Side-chain replacements in an antibody Fv designed against a bacterial esterase

The target is a bacterial esterase: MVEPLDEREVTALDEELSAIKAGCKRRFAYVALIVKDWNQELAPWVAPPVYGKVPFGNGAAETLRVIEDGVIPEMKKRFESLKGADVVIGGYSLAGLFALWCAYESPMFSGVAAASPSVWYPRWMDYAGHRKPNARRVYLSLGDAEAKTKHPVMATVADNITALYDLLKRCPDVRSFLEWNEGGHFREPALRTARAFVWAVGW

The starting antibody, with its heavy (H:) and light (L:) chains each numbered sequentially, is: VH: EVQLQQSGTVLARPGTSVKMSCKASGYSTKFITIHWVKQRPGQGLEWIGSILLYSGKTNYKQKFKGKAKLTAVTSASTAYMEVNSLTNEDSAVYYCTRLDELGLPLYWGQGTLVTVSA VL: DIQMTQTTSSLSASLGDRVTIGCRASQDIEIFVNWYQQKPDGAVRLLIYYAEFLQSGVPSRFSGSGSGTHFSLTISNLEQEDIGTYFCHQLIGGLSTFGSGTKLEIK

Computed backbone of the complex, before any changes:
């Protein structure tokens, strides 16, 4: 399992890992990829800011290269039991969008754990509507109050994730699921992400 | 280039209906929301409602529920608005507009003039 | 529904003047107010979005400010081309509302 994390999210990592261990029936290794510039390193293309004055960058391709060429090969080199293992990518919010984007761009990932993904991201639905993911399993979740934001772009998230799920259901080689959680975007992100990984790994 | 082409001027009699169109071209014409705005002569802009082209999902201003009906043909990137039971109060220019990537009505059609007279 | 109120329906000013147009929201809309100009020929364009950000291609003599429920549009160094009607706007929850408009005339 690979998950991009902000430095501040590392403090909730024990809670997330405990929840994954409790729900996951398969053996797994977990890699936290610490991201210093969240909006730059996880964004697939440049977009205007949604809060404050920090725009989104286009660094997702480089971050994906680090995973493909560095992180996963090194893990398989260090741990014999990981050779031939499935690779699942996942995350929360913008990291959830990054995880989805990775599965459209790379055949490396067998599963995607996208919890409350930022599918409101400008041009994301047009990108996904013209492509198929390479993954076999795609989990989506969203809080049932997340679309009640005052931000006009972020308010599209519920319509967008519903449309994305419809697109995925039309892919015969993809097992997908959309789960609705109680509350807004900031409620229980560690537990929501753990549920995403448990499902995305499969049995 | 994003563009919105609206149907032409309509002369109508009271009590009839009119159906007008708004065709989107340019980027991302499937997952867009089209908004409709009414402007009577010498008056301000009044929002009627919106439609998401992909799903046909609509939102209406309360006073236009039952008065205006929004539909879409996704494959043609075209939204339609039907205004029923026409009266003199329905004589207006009707604009369609499309949101940009910031969720703002940036792109506007040229307007459809509807004139209702006996 | 959120109401957008522009109490001034028309303004008369001279070339080179500084003009301020106010707008009030019926509830807290944070910074999510936009300003539109409608020219006498009916053409509508976006001037300011999210209270203070200048749309591409709009002259820097236009500026916006405010948050919460009170907002303003300022035109410095008024020019002949600025004749038209100015509307504040919001789109929270997918429900759009325009102010009633402020018509600007030049003496």
């Amino acid at each position: 399992m690979v998950e991009p994390l902000d430095e501040r999210e590392v403090t909730a990592l024990d809670e997330e890992l405990s929840a994954i261990k409790a729900g996951c029936k398969r053996r797994f290794a977990y890699v936290a990829l610490i991201v210093k510039d969240w909006n730059q390193e996880l964004a697939p293309w440049v977009a205007p800011p949604v809060y404050g004055k920090v725009p989104f960058g286009n660094g997702a391709a480089e971050t994906l290269r680090v995973i493909e060429d560095g992180v996963i090969p090194e893990m398989k080199k260090r741990f014999e039991s990981l050779k031939g293992a499935d690779v699942v990518i996942g995350g929360y919010s913008l990291a959830g969008l990054f995880a989805l984007w990775c599965a459209y761009e790379s055949p490396m990932f067998s599963g995607v754990a996208a919890a409350s993904p930022s599918v409101w991201y400008p041009r994301w639905m047009d990108y996904a509507g013209h492509r198929k993911p390479n993954a076999r399993r795609v989990y989506l979740s969203l809080g049932d109050a997340e679309a009640k934001t005052k931000h006009p772009v972020m308010a599209t998230v519920a319509d967008n994730i519903t449309a994305l799920y419809d697109l995925l259901k039309r892919c015969p080689d993809v097992r997908s699921f959309l789960e609705w959680n109680e509350g807004g975007h900031f409620r229980e992100p560690a537990l929501r992400t753990a549920r995403a990984f448990v499902w995305a790994v499969g049995w | 280039e994003v563009q919105l082409q609206q149907s032409g001027t309509v002369l109508a009699r009271p009590g009839t209906s009119v159906k007008m169109s708004c065709k989107a071209s340019g980027y991302s014409t499937k997952f867009i929301t089209i908004h409709w705005v009414k402007q009577r002569p010498g008056q301000g802009l009044e929002w009627i409602g919106s439609i998401l082209l992909y799903s046909g999902k609509t939102n209406y201003k309360q006073k236009f529920k039952g008065k205006a009906k929004l539909t879409a043909v996704t494959s043609a990137s075209t939204a339609y608005m039907e205004v029923n039971s026409l009266t003199n109060e329905d004589s207006a220019v009707y604009y369609c507009t499309r949101l940009d990537e910031l969720g703002l009505p940036l792109y506007w059609g040229q307007g459809t003039l509807v004139t209702v007279s006996a | 529904d959120i109401q957008m109120t522009q109490t001034t329906s028309s303004l008369s000013a001279s070339l080179g003047d500084r003009v301020t147009i106010g707008c009030r929201a019926s509830q807290d809309i944070e910074i999510f107010v936009n300003w539109y100009q409608q020219k006498p020929d009916g053409a509508v364009r976006l001037l300011i979005y999210y209270a203070e950000f200048l749309q591409s291609g709009v002259p820097s003599r236009f500026s916006g400010s405010g948050s919460g429920t009170h907002f303003s549009l300022t035109i410095s160094n008024l020019e002949q081309e600025d004749i038209g009607t100015y509307f504040c706007h919001q789109l929270i929850g997918g429900l759009s509302t325009f102010g009633s408009g402020t018509k600007l005339e030049i003496k």

Every structure and every effect on binding described here comes from computer prediction, not from laboratory measurement.

The first trial makes the replacement L:Phe32→Gln in CDR-L1, where the aromatic ring lies against the target's Lys150, His151 and Pro152. Is this variant predicted to enhance binding?

No, it is predicted to reduce binding, and the starting design stays. The variant has no reliable pose, so its contacts are unknown. A flexible, polar glutamine is probably a poor substitute for a broad ring that can cover a proline, a histidine and the hydrocarbon stem of a lysine.

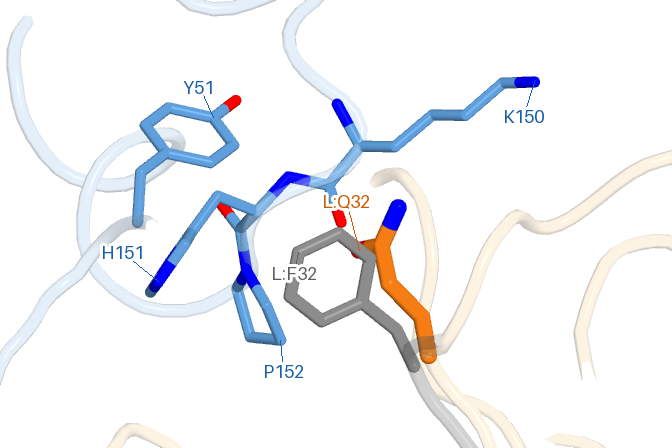
L:Phe32→Gln, laid onto the earlier design's pose, with the old side chain in gray, the new one in orange and the target's Tyr51, Lys150, His151 and Pro152 in blue. Only one of the repeated predictions is pictured each time, with dashes for its possible hydrogen bonds; the text counts only contacts that most of the models share.

L:Phe32→Val puts a small, branched hydrocarbon against the same three target residues. Is predicted binding impaired?

Yes, it is impaired in the prediction, and phenylalanine is kept. Again the antibody finds no convincing placement. Hydrophobicity alone seems insufficient here, perhaps because valine lacks the ring's reach and flat face.

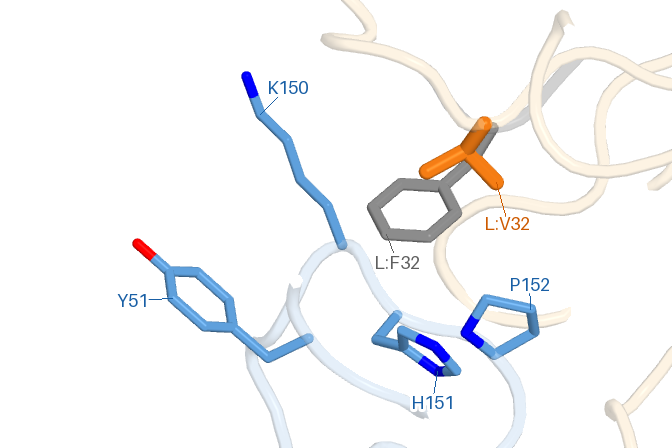
L:Phe32→Val with the target's Tyr51, Lys150, His151 and Pro152.

In CDR-H3, H:Gly103 only grazes the target's Pro152 and Val153. Assume H:Gly103→Arg is introduced. Is binding predicted to drop?

No, it is predicted to rise, and this becomes the best design so far. The arginine rests against the target's Pro152, Val153 and Thr156. Elsewhere, H:Phe31 gains contact with the target's Leu167, while H:Leu52 loses Asp159 and L:Tyr50 loses Pro152. Arginine forms no salt bridge, so the benefit may come partly from covering surface that glycine leaves bare.

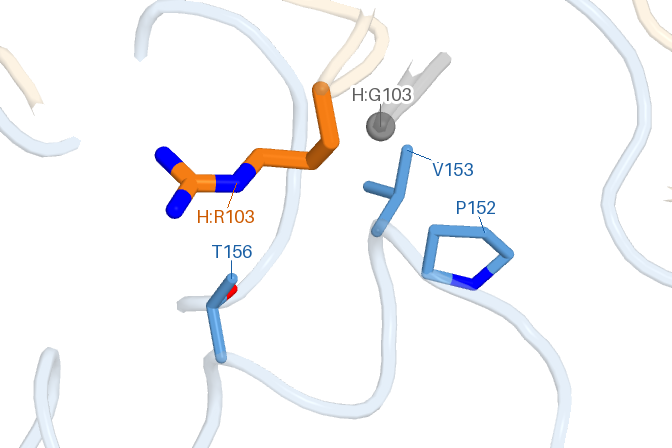
H:Gly103→Arg with the target's Pro152, Val153 and Thr156.

H:Phe31, in CDR-H1, now sits on the target's helical residues Met125, Gly129 and Leu167. Does H:Phe31→Ala enhance predicted binding?

No, it reduces predicted binding sharply and is discarded. No dependable pose emerges. A glycine on a helix leaves room for a large side chain to lie close, here beside greasy methionine and leucine, and alanine's methyl group probably cannot fill that space.

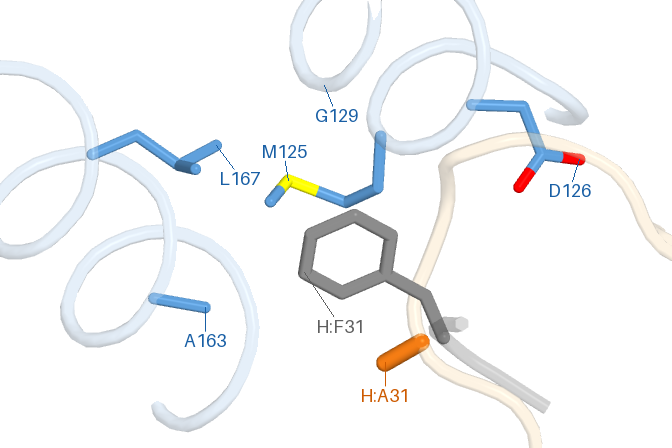
H:Phe31→Ala, laid onto the earlier design's pose, with the target's Met125, Asp126, Gly129, Ala163 and Leu167.

H:Glu101, in CDR-H3, lies against the target's Pro122 and Arg123 and forms a salt bridge with the arginine. Is modelled binding impaired by H:Glu101→Ser?

Yes, modelled binding is severely impaired, so glutamate stays. The complex can no longer be placed with confidence. Serine is both very short and uncharged, so it likely gives up the packing and the attraction to arginine together.

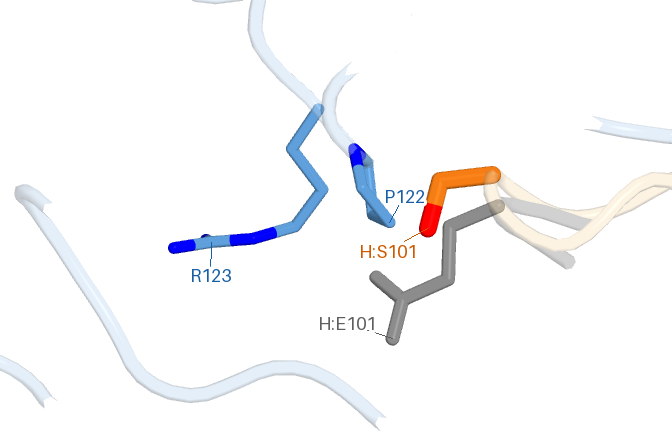
H:Glu101→Ser with the target's Pro122 and Arg123.

H:Ser28, in CDR-H1, touches the target's Asp126 and hydrogen-bonds to it. Assume H:Ser28→Val is introduced. Is binding predicted to drop?

Yes, it is predicted to drop steeply, and serine is retained. The variant's pose is uncertain. Valine has no hydroxyl to donate a hydrogen bond and would press methyl groups against a carboxylate, a plausible reason for so large a loss.

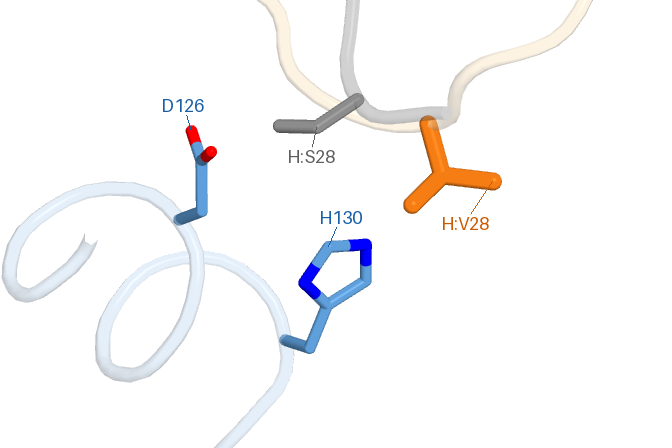
H:Ser28→Val with the target's Asp126 and His130.

L:Leu91, in CDR-L3, makes only a glancing contact with the target's Pro152. Is the L:Leu91→Ala variant expected to enhance binding?

No, it is expected to reduce binding greatly, so leucine remains. No trustworthy pose is found, and the faint original contact does not explain the loss. Leucine may instead support the neighboring antibody loops that do meet the target.

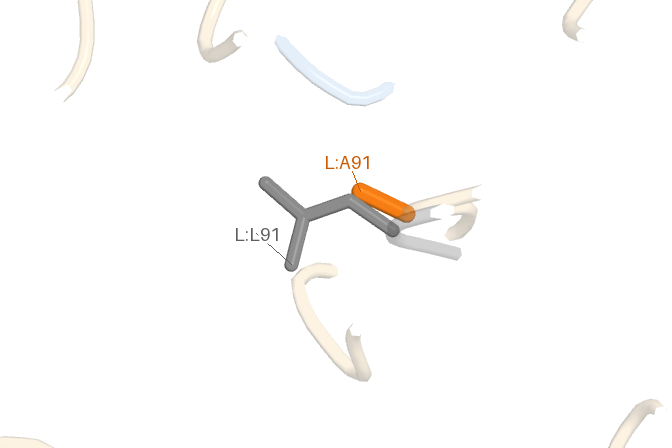
L:Leu91→Ala, laid onto the earlier design's pose, with no target residue close enough to be drawn.

L:Ile31, in CDR-L1, has no lasting contact with the target. Is predicted binding impaired by L:Ile31→Glu?

Not at all; predicted binding is strongly enhanced, and this is now the best design so far. Glutamate makes no lasting contact either, so the contacts offer no explanation. One possibility is that extra negative charge suits a loop facing the target's Lys150; another is that a polar residue helps the loop settle.

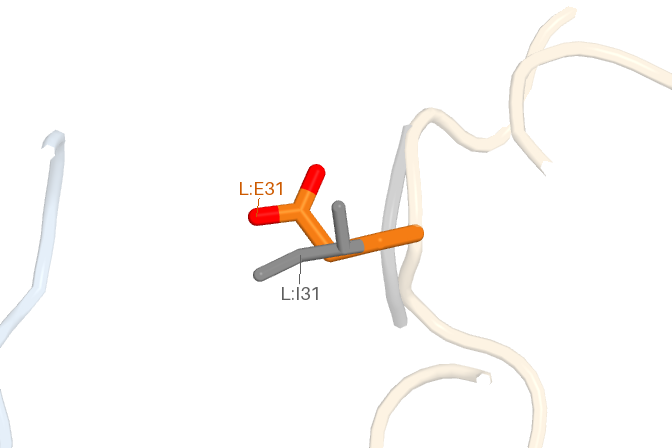
L:Ile31→Glu, with no target residue close enough to be drawn.

The next trial concerns H:Thr29, which touches the target's Asp126; H:Glu101, now resting on Pro122 and Arg123; and L:Ile92, which lies against Lys150. Assume H:Thr29→Lys + H:Glu101→Gln + L:Ile92→Glu are introduced. Is binding predicted to drop?

Yes, it is predicted to drop, and none of the three is carried forward. H:Lys29 has no stable contact, H:Gln101 keeps Pro122 but loses Arg123, and L:Glu92 still touches Lys150. Neither new charge forms a salt bridge with its oppositely charged target neighbor. Removing the acid beside Arg123 may contribute, but no single replacement can be blamed.

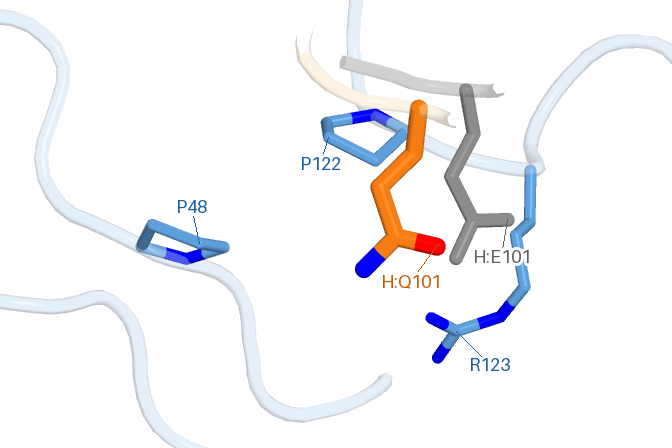
H:Glu101→Gln with the target's Pro48, Pro122 and Arg123.

H:Arg103 covers the target's Pro152, Val153 and Thr156, a largely nonpolar patch. Does H:Arg103→Leu enhance computed binding?

No, it reduces computed binding, so arginine stays. Leucine touches the same three residues, which leaves the difference unexplained by contacts. Its branched shape may fit less comfortably, and a greasier side chain is not automatically an advantage here.

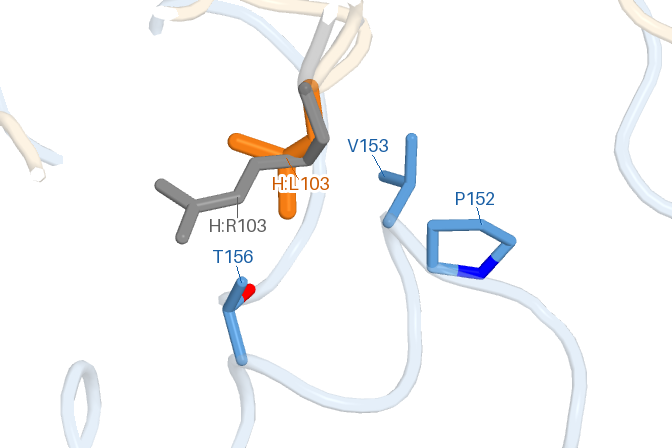
H:Arg103→Leu with the target's Pro152, Val153 and Thr156.

L:Phe32 still lies on the target's Lys150, His151 and Pro152. Is predicted binding impaired by L:Phe32→Gly?

Yes, predicted binding is heavily impaired, and the ring is kept. The variant has no well-defined pose. Glycine removes the whole side chain and may also loosen the loop. Taken with glutamine and valine, this suggests that the site needs a large, flat surface.

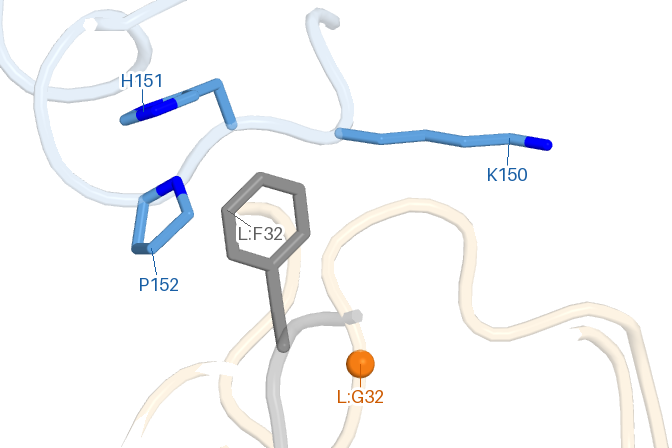
L:Phe32→Gly with the target's Lys150, His151 and Pro152.

H:Glu101 meets the target's Pro122 and Arg123, H:Arg103 meets Pro152, Val153 and Thr156, and L:Gly93 in CDR-L3 has no steady partner. Assume H:Glu101→Asp + H:Arg103→Ala + L:Gly93→Tyr are introduced. Is binding predicted to drop?

No, it is predicted to rise, and all three enter the best design so far. H:Asp101 keeps both contacts and adds a hydrogen bond to the backbone of Arg123. H:Ala103 keeps Pro152 and Val153 but gives up Thr156, while L:Tyr93 reaches Thr149 and Lys150. The new ring plausibly adds useful packing, and a methyl group may suffice at H:103, but this trial cannot divide the credit.

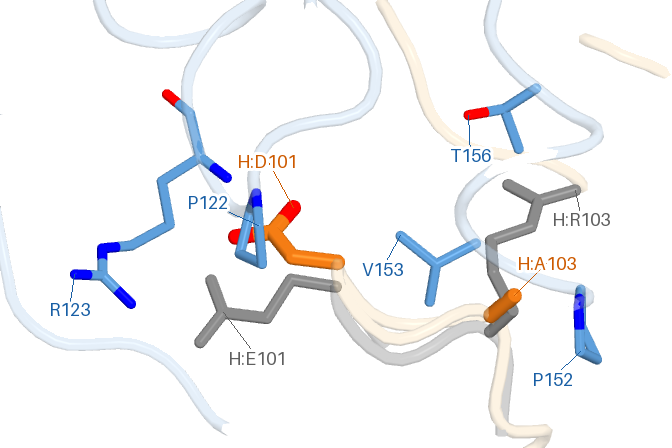
H:Glu101→Asp and H:Arg103→Ala with the target's Pro122, Arg123, Pro152, Val153 and Thr156.

In the light chain, L:Asp28 has a backbone hydrogen bond with the target's Lys150, L:Tyr50 in CDR-L2 leans on His151, and L:Leu91 brushes Pro152. Does L:Asp28→Ile + L:Tyr50→Asp + L:Leu91→Ile enhance predicted binding?

No, it reduces predicted binding by a wide margin, and all three are dropped. L:Ile28 keeps the backbone bond and L:Ile91 settles against Pro152, but L:Asp50 loses hold of the target. The pose shifts, and H:Leu102 loses contact with the target's Val153. Losing the ring at His151 is one plausible cause, though the other replacements could also matter.

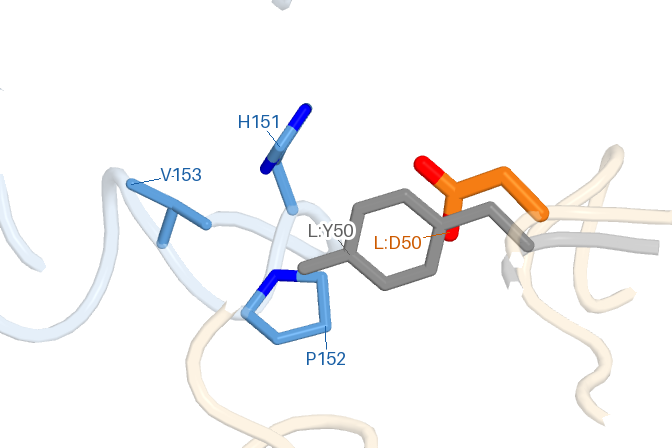
L:Tyr50→Asp with the target's His151, Pro152 and Val153.

H:Asp101 touches the target's Pro122 and Arg123 and hydrogen-bonds to the arginine's backbone. Is predicted binding impaired by H:Asp101→Glu?

No, predicted binding is essentially preserved, and with no gain the aspartate stays. Glutamate keeps both packing contacts but lacks the hydrogen bond, which therefore seems to add little. The earlier gain from three replacements probably owes more to H:Ala103, L:Tyr93 or both.

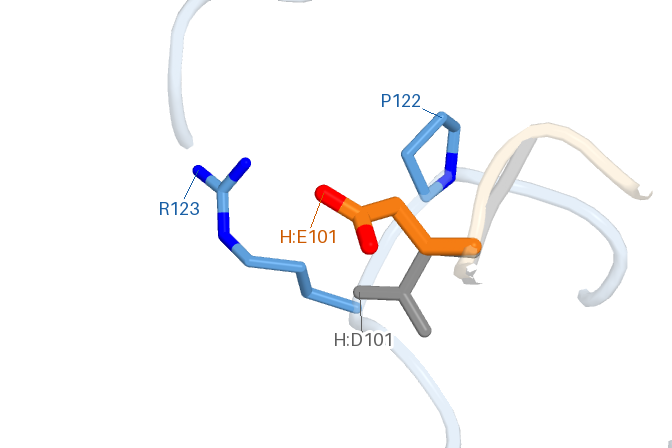
H:Asp101→Glu with the target's Pro122 and Arg123.

The best design overall carries H:Glu101→Asp + H:Gly103→Ala + L:Ile31→Glu + L:Gly93→Tyr relative to the start. It has a confidently modelled interface and is predicted to bind far better than the starting antibody: VH: EVQLQQSGTVLARPGTSVKMSCKASGYSTKFITIHWVKQRPGQGLEWIGSILLYSGKTNYKQKFKGKAKLTAVTSASTAYMEVNSLTNEDSAVYYCTRLDDLALPLYWGQGTLVTVSA VL: DIQMTQTTSSLSASLGDRVTIGCRASQDIEEFVNWYQQKPDGAVRLLIYYAEFLQSGVPSRFSGSGSGTHFSLTISNLEQEDIGTYFCHQLIYGLSTFGSGTKLEIK

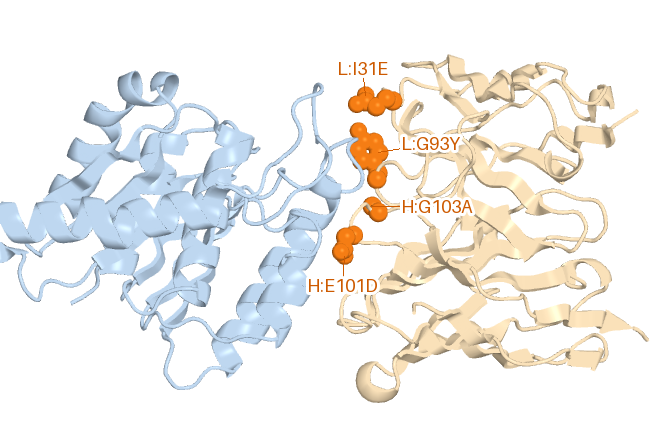
The whole final complex, with the target in pale blue, the antibody in pale orange and the side chains that differ from the start as orange spheres.

Against this target, the predictions favor aromatic rings on two patches: H:Phe31 on the helical surface of Met125, Gly129, Ala163 and Leu167, and L:Phe32 on the loop from Lys150 to Pro152. L:Tyr50 and L:Tyr93 extend that loop's coverage, though neither is tested alone. The target's Asp126 appears to want a small hydrogen-bond donor such as H:Ser28, and Arg123 an acid of either length at H:101. H:Tyr54 hydrogen-bonds to the target's Asp166 and H:Lys57 pairs with Asp159, but their importance is untested.

At H:103, facing the target's Pro152 and Val153, the predictions favor arginine over glycine or leucine, and accept alanine alongside other changes. They also favor glutamate at L:31 and leucine at L:91, despite little or no target contact. They argue against shrinking the two phenylalanines or L:Leu91, placing a hydrophobic group beside the target's Asp126, and removing the acid beside Arg123.